User: The target is the chromophore lyase CpcS/CpeS from Nostocales, possibly just one domain of it: MNIQEFFELSAGKWFSHRTSHHHTFKQSEDGKSTIIIENLTKEHPEVIRLCQKYDIAPQLALCGAKVSWDNVMELSKAKRQANKLFVVIPDENHPQTGKLIEETNATEQTPVIGKYELGSDEAFTITIEQETITLEERLWFASPNLRMRVSVIKCPNGFSMSSFSSEIRMGGTAPAKTSEAANTAAN

The starting design is a 69-residue minibinder: MRRRLSFEEAIEKMEERGIDPTSPEAVAMLIFYGYYYTGKPIVVDFDDLENPDPESLKKVYEKIRKQME

Predicted starting complex, target first:
């Protein structure tokens, strides 16, 4: 699976079950949400806008995505659910690695730029290091309709949290082979 | 959590949390336990996660067990 196929398979509506472990407090909690992932081409106005905001030439983008989810764990802004927009910027000679630029809500003040790697094990790893906080996330498809996610957050004061999410595709069939089926006539 | 869990212990923990052992969530938990012990992404061979049966769960367990040795 190449990077483009990974993101094409990610599109759709997902039921997420997350288990979080707060290592500093020795506490666990569960959460459930619905996630909607809409893929965007590199020509999409939102992809272009985000690239320009970060002084990145839009033609360097592979694609973007808009992610939204029902806020099961948060009471504030329940309707909006914190929309996330991200853009994938591959490295010149190694499309399996590159940058991931992100934007959540209007409250973001600084760019969020992560590094990604799609390993030979077909796992997608994101690393974000911002000042004193490190986030590492690892995603893979156990099957076309089941996406796994493991996350670890570390802070310099010793606070850390890890989480495990299963994401089960809702209400549909996984894209077959998305590249050509999506480009031909409708199913 | 504190020690390595057997497959049977993992099933018991599912039931304690109210997770149906024949549900898609049960498959996900087996995959995460395998990931925990191996450090490797676990992949299953079939798409029948909507209605897993005891044989399907056994196949997932056997894949995981082979990797835990």
């Amino acid at each position: 699976m190449n990077i483009q196929e990974f993101f094409e398979l990610s599109a759709g509506k997902w039921f997420s079950h997350r288990t979080s472990h707060h290592h500093t407090f020795k506490q666990s909690e569960d959460g459930k949400s619905t996630i909607i992932i809409e893929n965007l081409t590199k020509e999409h106005p939102e992809v272009i806008r985000l690239c320009q905001k970060y002084d990145i030439a839009p033609q360097l983008a592979l694609c973007g995505a808009k992610v939204s989810w029902d806020n099961v764990m948060e009471l504030s802004k329940a309707k909006r659910q914190a929309n996330k927009l991200f853009v994938v910027i591959p490295d010149e000679n190694h499309p399996q690695t590159g940058k991931l630029i992100e934007e959540t809500n209007a409250t973001e003040q600084t760019p969020v730029i992560g590094k990604y790697e799609l390993g030979s094990d077909e796992a997608f790893t994101i690393t974000i290091e911002q000042e004193t906080i490190t986030l590492e996330e690892r995603l893979w498809f156990a099957s076309p309709n089941l996406r796994m996610r493991v996350s670890v957050i570390k802070c310099p004061n010793g606070f850390s949290m890890s989480s495990f999410s299963s994401e089960i595709r809702m209400g549909g069939t996984a894209p077959a082979k998305t590249s050509e089926a999506a480009n031909t006539a409708a199913n | 959590m504190r020690r390595r869990l057997s497959f049977e212990e993992a099933i018991e923990k599912m039931e304690e949390r109210g997770i149906d052992p024949t549900s898609p969530e049960a498959v996900a938990m087996l995959i995460f336990y395998g990931y925990y012990y191996t450090g490797k992404p676990i992949v299953v061979d079939f798409d029948d996660l909507e209605n897993p049966d005891p044989e399907s769960l056994k196949k997932v367990y056997e894949k995981i067990r082979k990797q835990m040795e």

Where does it sit on the target?

Reply: It lies across a set of beta strands. From the binder's second helix, Ile31, Phe32 and Tyr35 cover a hydrophobic patch that includes the target's Trp140, Met148, Val150 and Phe164. The binder loop that follows runs along the target from Trp140 to Leu146. All structures and effects on binding here come from computation, not from measurement.

User: What happens on mutating glutamate 25 to arginine, in the binder's second helix?

Reply: The mutant is expected to bind about as well as the starting design, which remains the running best. Glu25 only grazes the target's His17, whereas Arg25 rests against it. Neither the closer contact nor the reversed charge seems to matter much.

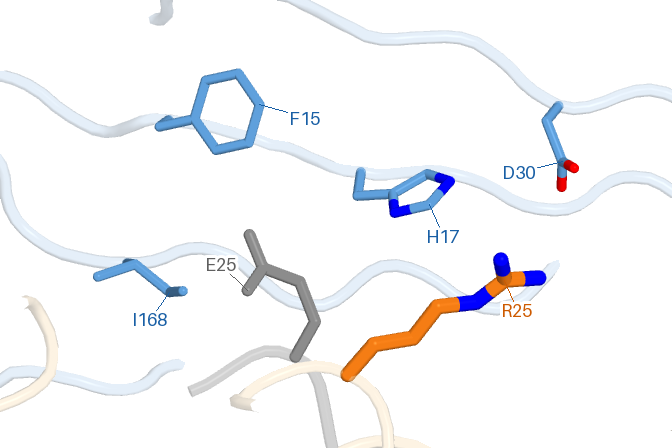
Glutamate 25 to arginine, with the old side chain gray, the new one orange, and target residues including Phe15, His17 and Ile168 blue. Throughout, dashed lines are the polar contacts of just the one model drawn; the text follows the consensus of the predictions, so the two can differ.

User: What about isoleucine 31 to phenylalanine in that helix, together with aspartate 47 to glutamate in the loop?

Reply: A much weaker binder is expected. Ile31 normally sits against the target's Trp140 and Met148, and Asp47 against its Pro144, but the mutant cannot be placed reliably. The ring may crowd the hydrophobic patch, though either mutation could be responsible.

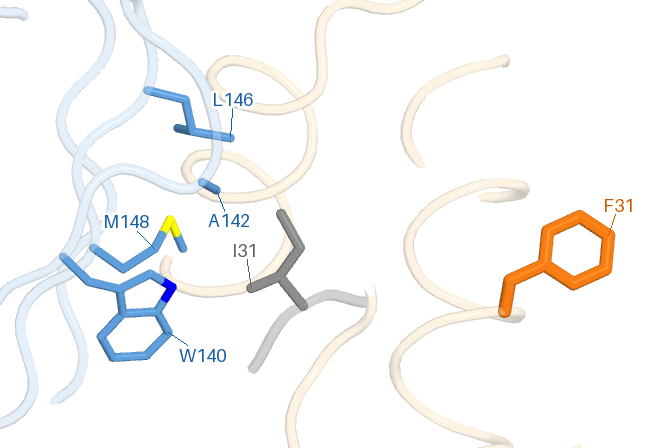
Isoleucine 31 to phenylalanine, overlaid on the earlier pose, with target Trp140, Ala142, Leu146 and Met148.

User: And glutamate 25 to methionine?

Reply: This one is expected to be a weaker binder. Glutamate's light touch on the target's His17 gives way to an uncertain binding position, so contacts offer no explanation. Since arginine is tolerated, the position may prefer a polar side chain.

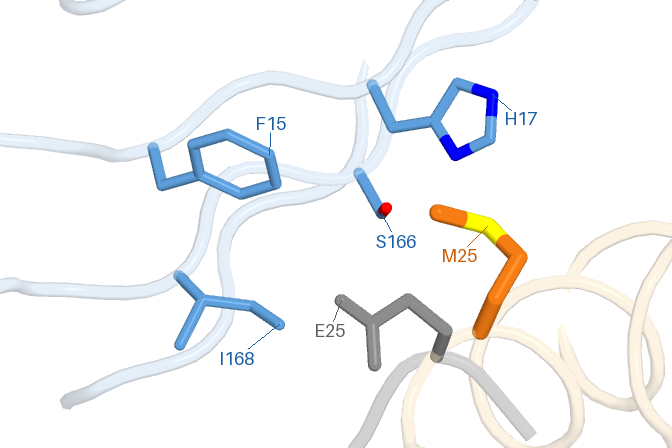
Glutamate 25 to methionine, near target Phe15, His17, Ser166 and Ile168.

User: How does valine 44 to phenylalanine, in the loop, fare?

Reply: It is expected to give a weaker binder. Val44 lies against the target's Ala142, and their backbones share a hydrogen bond. No dependable arrangement emerges with Phe44, perhaps because the bulky ring hinders that close pairing.

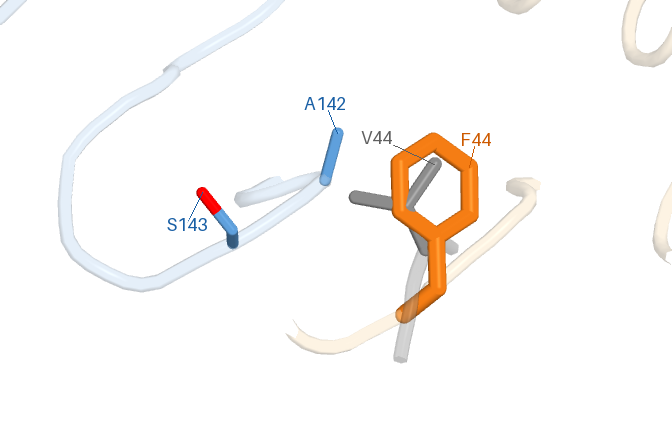
Valine 44 to phenylalanine, beside target Ala142 and Ser143.

User: What does phenylalanine 32 to tyrosine do in the second helix?

Reply: The mutant is expected to be a much weaker binder than the running best. Phe32 nestles among the target's Met148, Val150, Phe164 and Ser165, while the tyrosine version has no clear placement. Burying a hydroxyl may cost more than this particular design can afford.

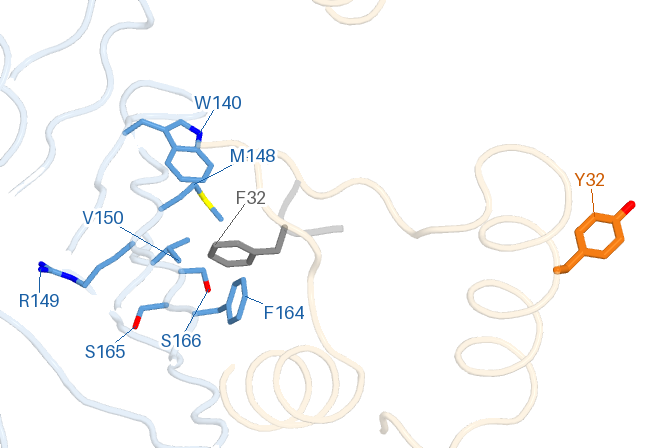
Phenylalanine 32 to tyrosine, overlaid on the earlier pose, with target Met148, Val150, Phe164 and Ser165.

User: What about phenylalanine 46 to aspartate with leucine 49 to isoleucine, both in the loop?

Reply: This is expected to be a much stronger binder, and it becomes the running best. Phe46 hardly reaches the target's Ser143. Asp46 hydrogen-bonds to that serine and to both the side chain and backbone of the target's Asn145. Ile49 keeps leucine's contact with target Leu146, and binder Pro41 gains one with target Ala123. A carboxylate plausibly suits this turn's hydrogen-bond donors, but the gain belongs to the two mutations together.

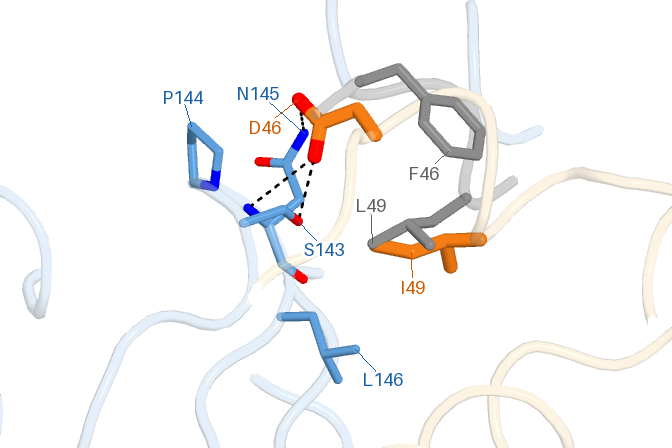
Phenylalanine 46 to aspartate and leucine 49 to isoleucine, with target Ser143, Pro144, Asn145 and Leu146.

User: On that design, what comes of isoleucine 31 to tyrosine?

Reply: The expectation is a much weaker binder. Where Ile31 fits against the target's Trp140 and Met148, Tyr31 leaves the complex poorly defined. Both mutants with a ring here fare badly, which suggests limited room.

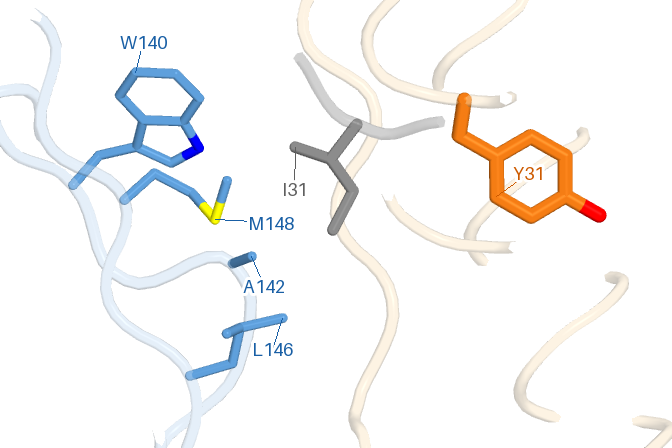
Isoleucine 31 to tyrosine, overlaid on the earlier pose, with target Trp140, Ala142, Leu146 and Met148.

User: And aspartate 46 to tyrosine?

Reply: That mutant is expected to be a much weaker binder. Aspartate's hydrogen bonds to the target's Ser143 and Asn145 vanish, and tyrosine merely brushes Ser143, as phenylalanine does. With Ile49 still present, this supports a role for Asp46 itself.

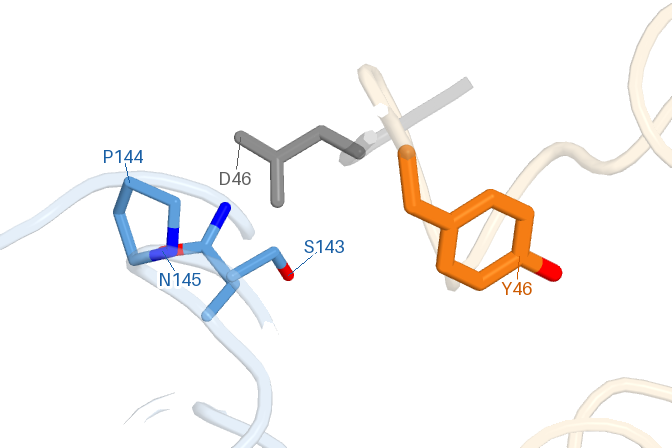
Aspartate 46 to tyrosine, beside target Ser143, Pro144 and Asn145.

User: What does valine 43 to lysine do in the loop?

Reply: It is expected to make a stronger binder, and joins Asp46 and Ile49 in the running best. Lys43 retains valine's contact with the target's Ala142 and adds a salt bridge to its Glu122. Lysine probably suits the spot because its hydrocarbon stem can pack while its charged tip reaches the acid.

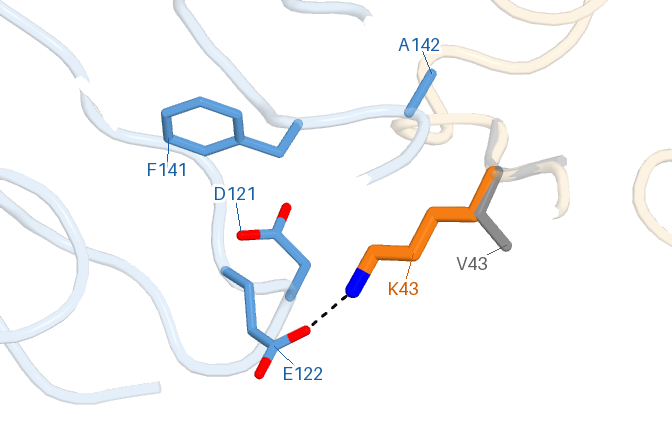
Valine 43 to lysine, with target Asp121, Glu122, Phe141 and Ala142.

User: How about aspartate 45 to serine, in the same loop?

Reply: An equally strong binder is expected, more or less, so Asp45 stays. Both residues only skim the target's Ser143, and the negative charge appears dispensable.

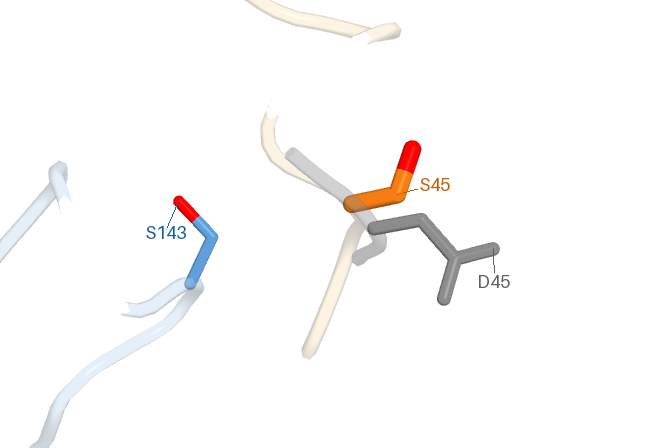
Aspartate 45 to serine, next to target Ser143.

User: And isoleucine 49 to asparagine?

Reply: This mutant is expected to be a weaker binder. In the running best, Ile49 leans on the target's Asn145 and Leu146. Asn49 keeps only the Leu146 contact, and binder Asp46 loses its hydrogen bonds to target Ser143 and Asn145. A hydrophobic residue here may steady the loop so that those bonds can form.

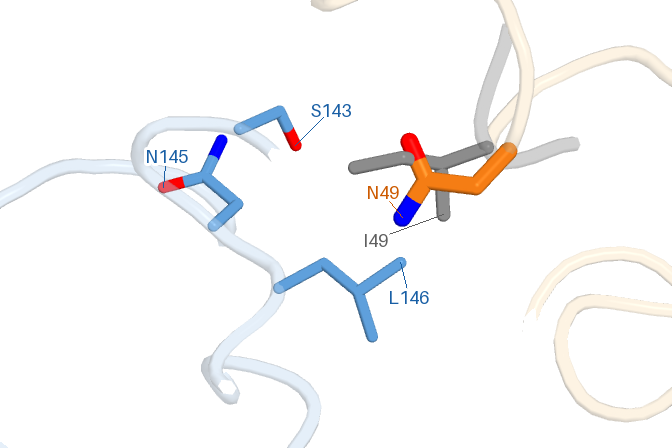
Isoleucine 49 to asparagine, with target Ser143, Asn145 and Leu146.

User: What does phenylalanine 32 to tyrosine do on the current running best?

Reply: Here it is expected to give a comparable binder, and Phe32 is kept. Either ring contacts the target's Val150 and Phe164, and in the mutant, binder Ala28 also meets target Met148. The same mutation is very costly in the starting design, so perhaps the better-anchored loop lets the interface accommodate the hydroxyl.

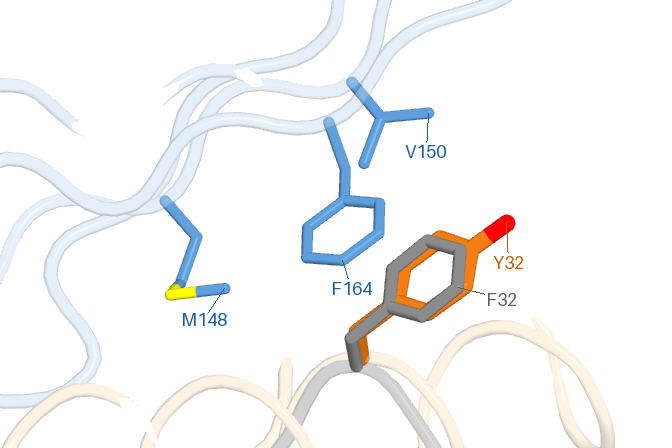
Phenylalanine 32 to tyrosine, with target Met148, Val150 and Phe164.

User: What about aspartate 45 to methionine?

Reply: A much weaker binder is expected. Like aspartate, methionine scarcely meets the target's Ser143, though binder Pro41 loses its contact with target Ala123. That hardly explains so large an effect. Given that serine is tolerated, the loop's shape may depend on a small polar residue here.

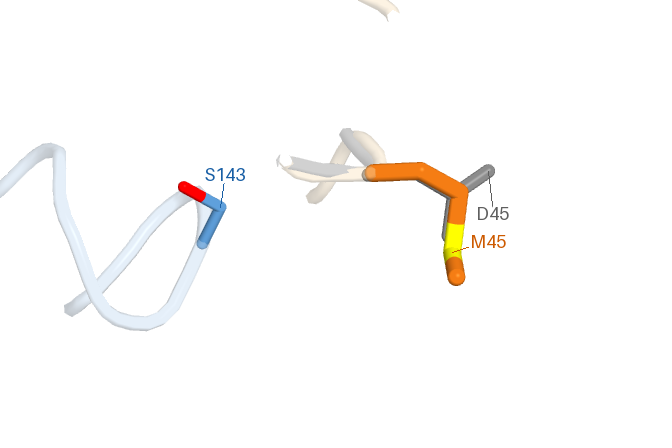
Aspartate 45 to methionine, next to target Ser143.

User: And glutamate 25 to glutamine?

Reply: The mutant is expected to be a similar binder, so Glu25 remains. In this design glutamate lightly touches the target's Phe15, His17 and Ile168, while glutamine settles against His17. This fits a position that favors polarity regardless of charge.

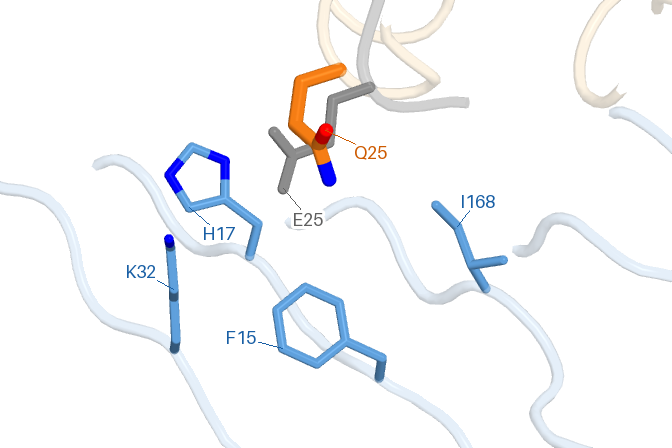
Glutamate 25 to glutamine, near target Phe15, His17 and Ile168.

User: What happens with proline 54 to leucine, in the third helix?

Reply: It is expected to be a stronger binder and becomes the running best. Neither residue makes a consistent contact with the target, so contacts do not explain the gain. Leucine generally suits a helix better than proline and might help the binder hold its shape.

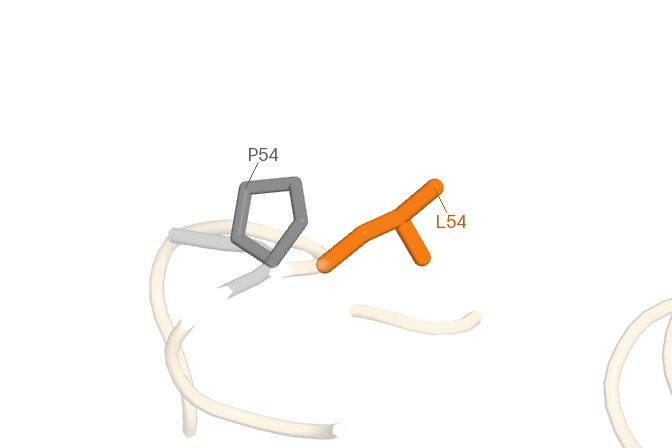
Proline 54 to leucine, with no target residue near enough to draw.

User: Which design is best overall?

Reply: It combines valine 43 to lysine, phenylalanine 46 to aspartate, leucine 49 to isoleucine and proline 54 to leucine: MRRRLSFEEAIEKMEERGIDPTSPEAVAMLIFYGYYYTGKPIKVDDDDIENPDLESLKKVYEKIRKQME

It is expected to be a much stronger binder than the starting design, and its interface is predicted with confidence.

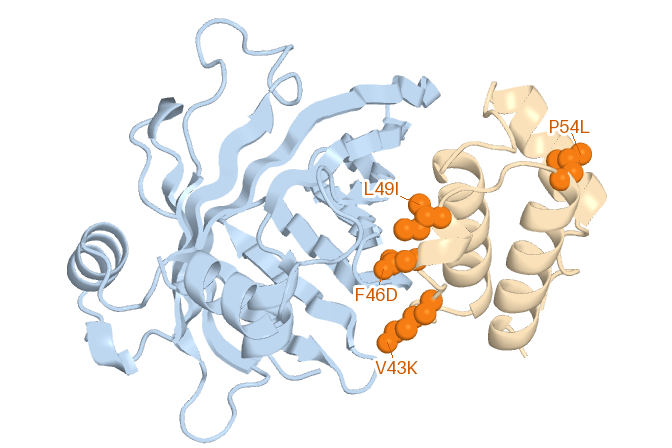
The final complex, with the target pale blue, the binder pale orange and the side chains that differ from the start as orange spheres.

User: So what does this target want from a binder?

Reply: The predictions favor a hydrophobic helix face, with Ile31, Phe32 and Tyr35 covering the target's Trp140, Met148, Val150 and Phe164. Alongside it, binder Ile42 and Val44 make backbone hydrogen bonds to target Trp140 and Ala142. That loop does best with lysine at 43 for the target's Glu122, aspartate at 46 for its Ser143 and Asn145, and a hydrophobic side chain at 49 for its Leu146. Away from the interface, leucine is preferred to proline at 54.

In the binder, the predictions argue against aromatic rings at 31, 44 and 46, and against asparagine at 49. They also disfavor methionine at 25 and 45, where the polar residues tried are interchangeable. Tyrosine at 32 brings no predicted gain and is tolerated only in the design with the improved loop.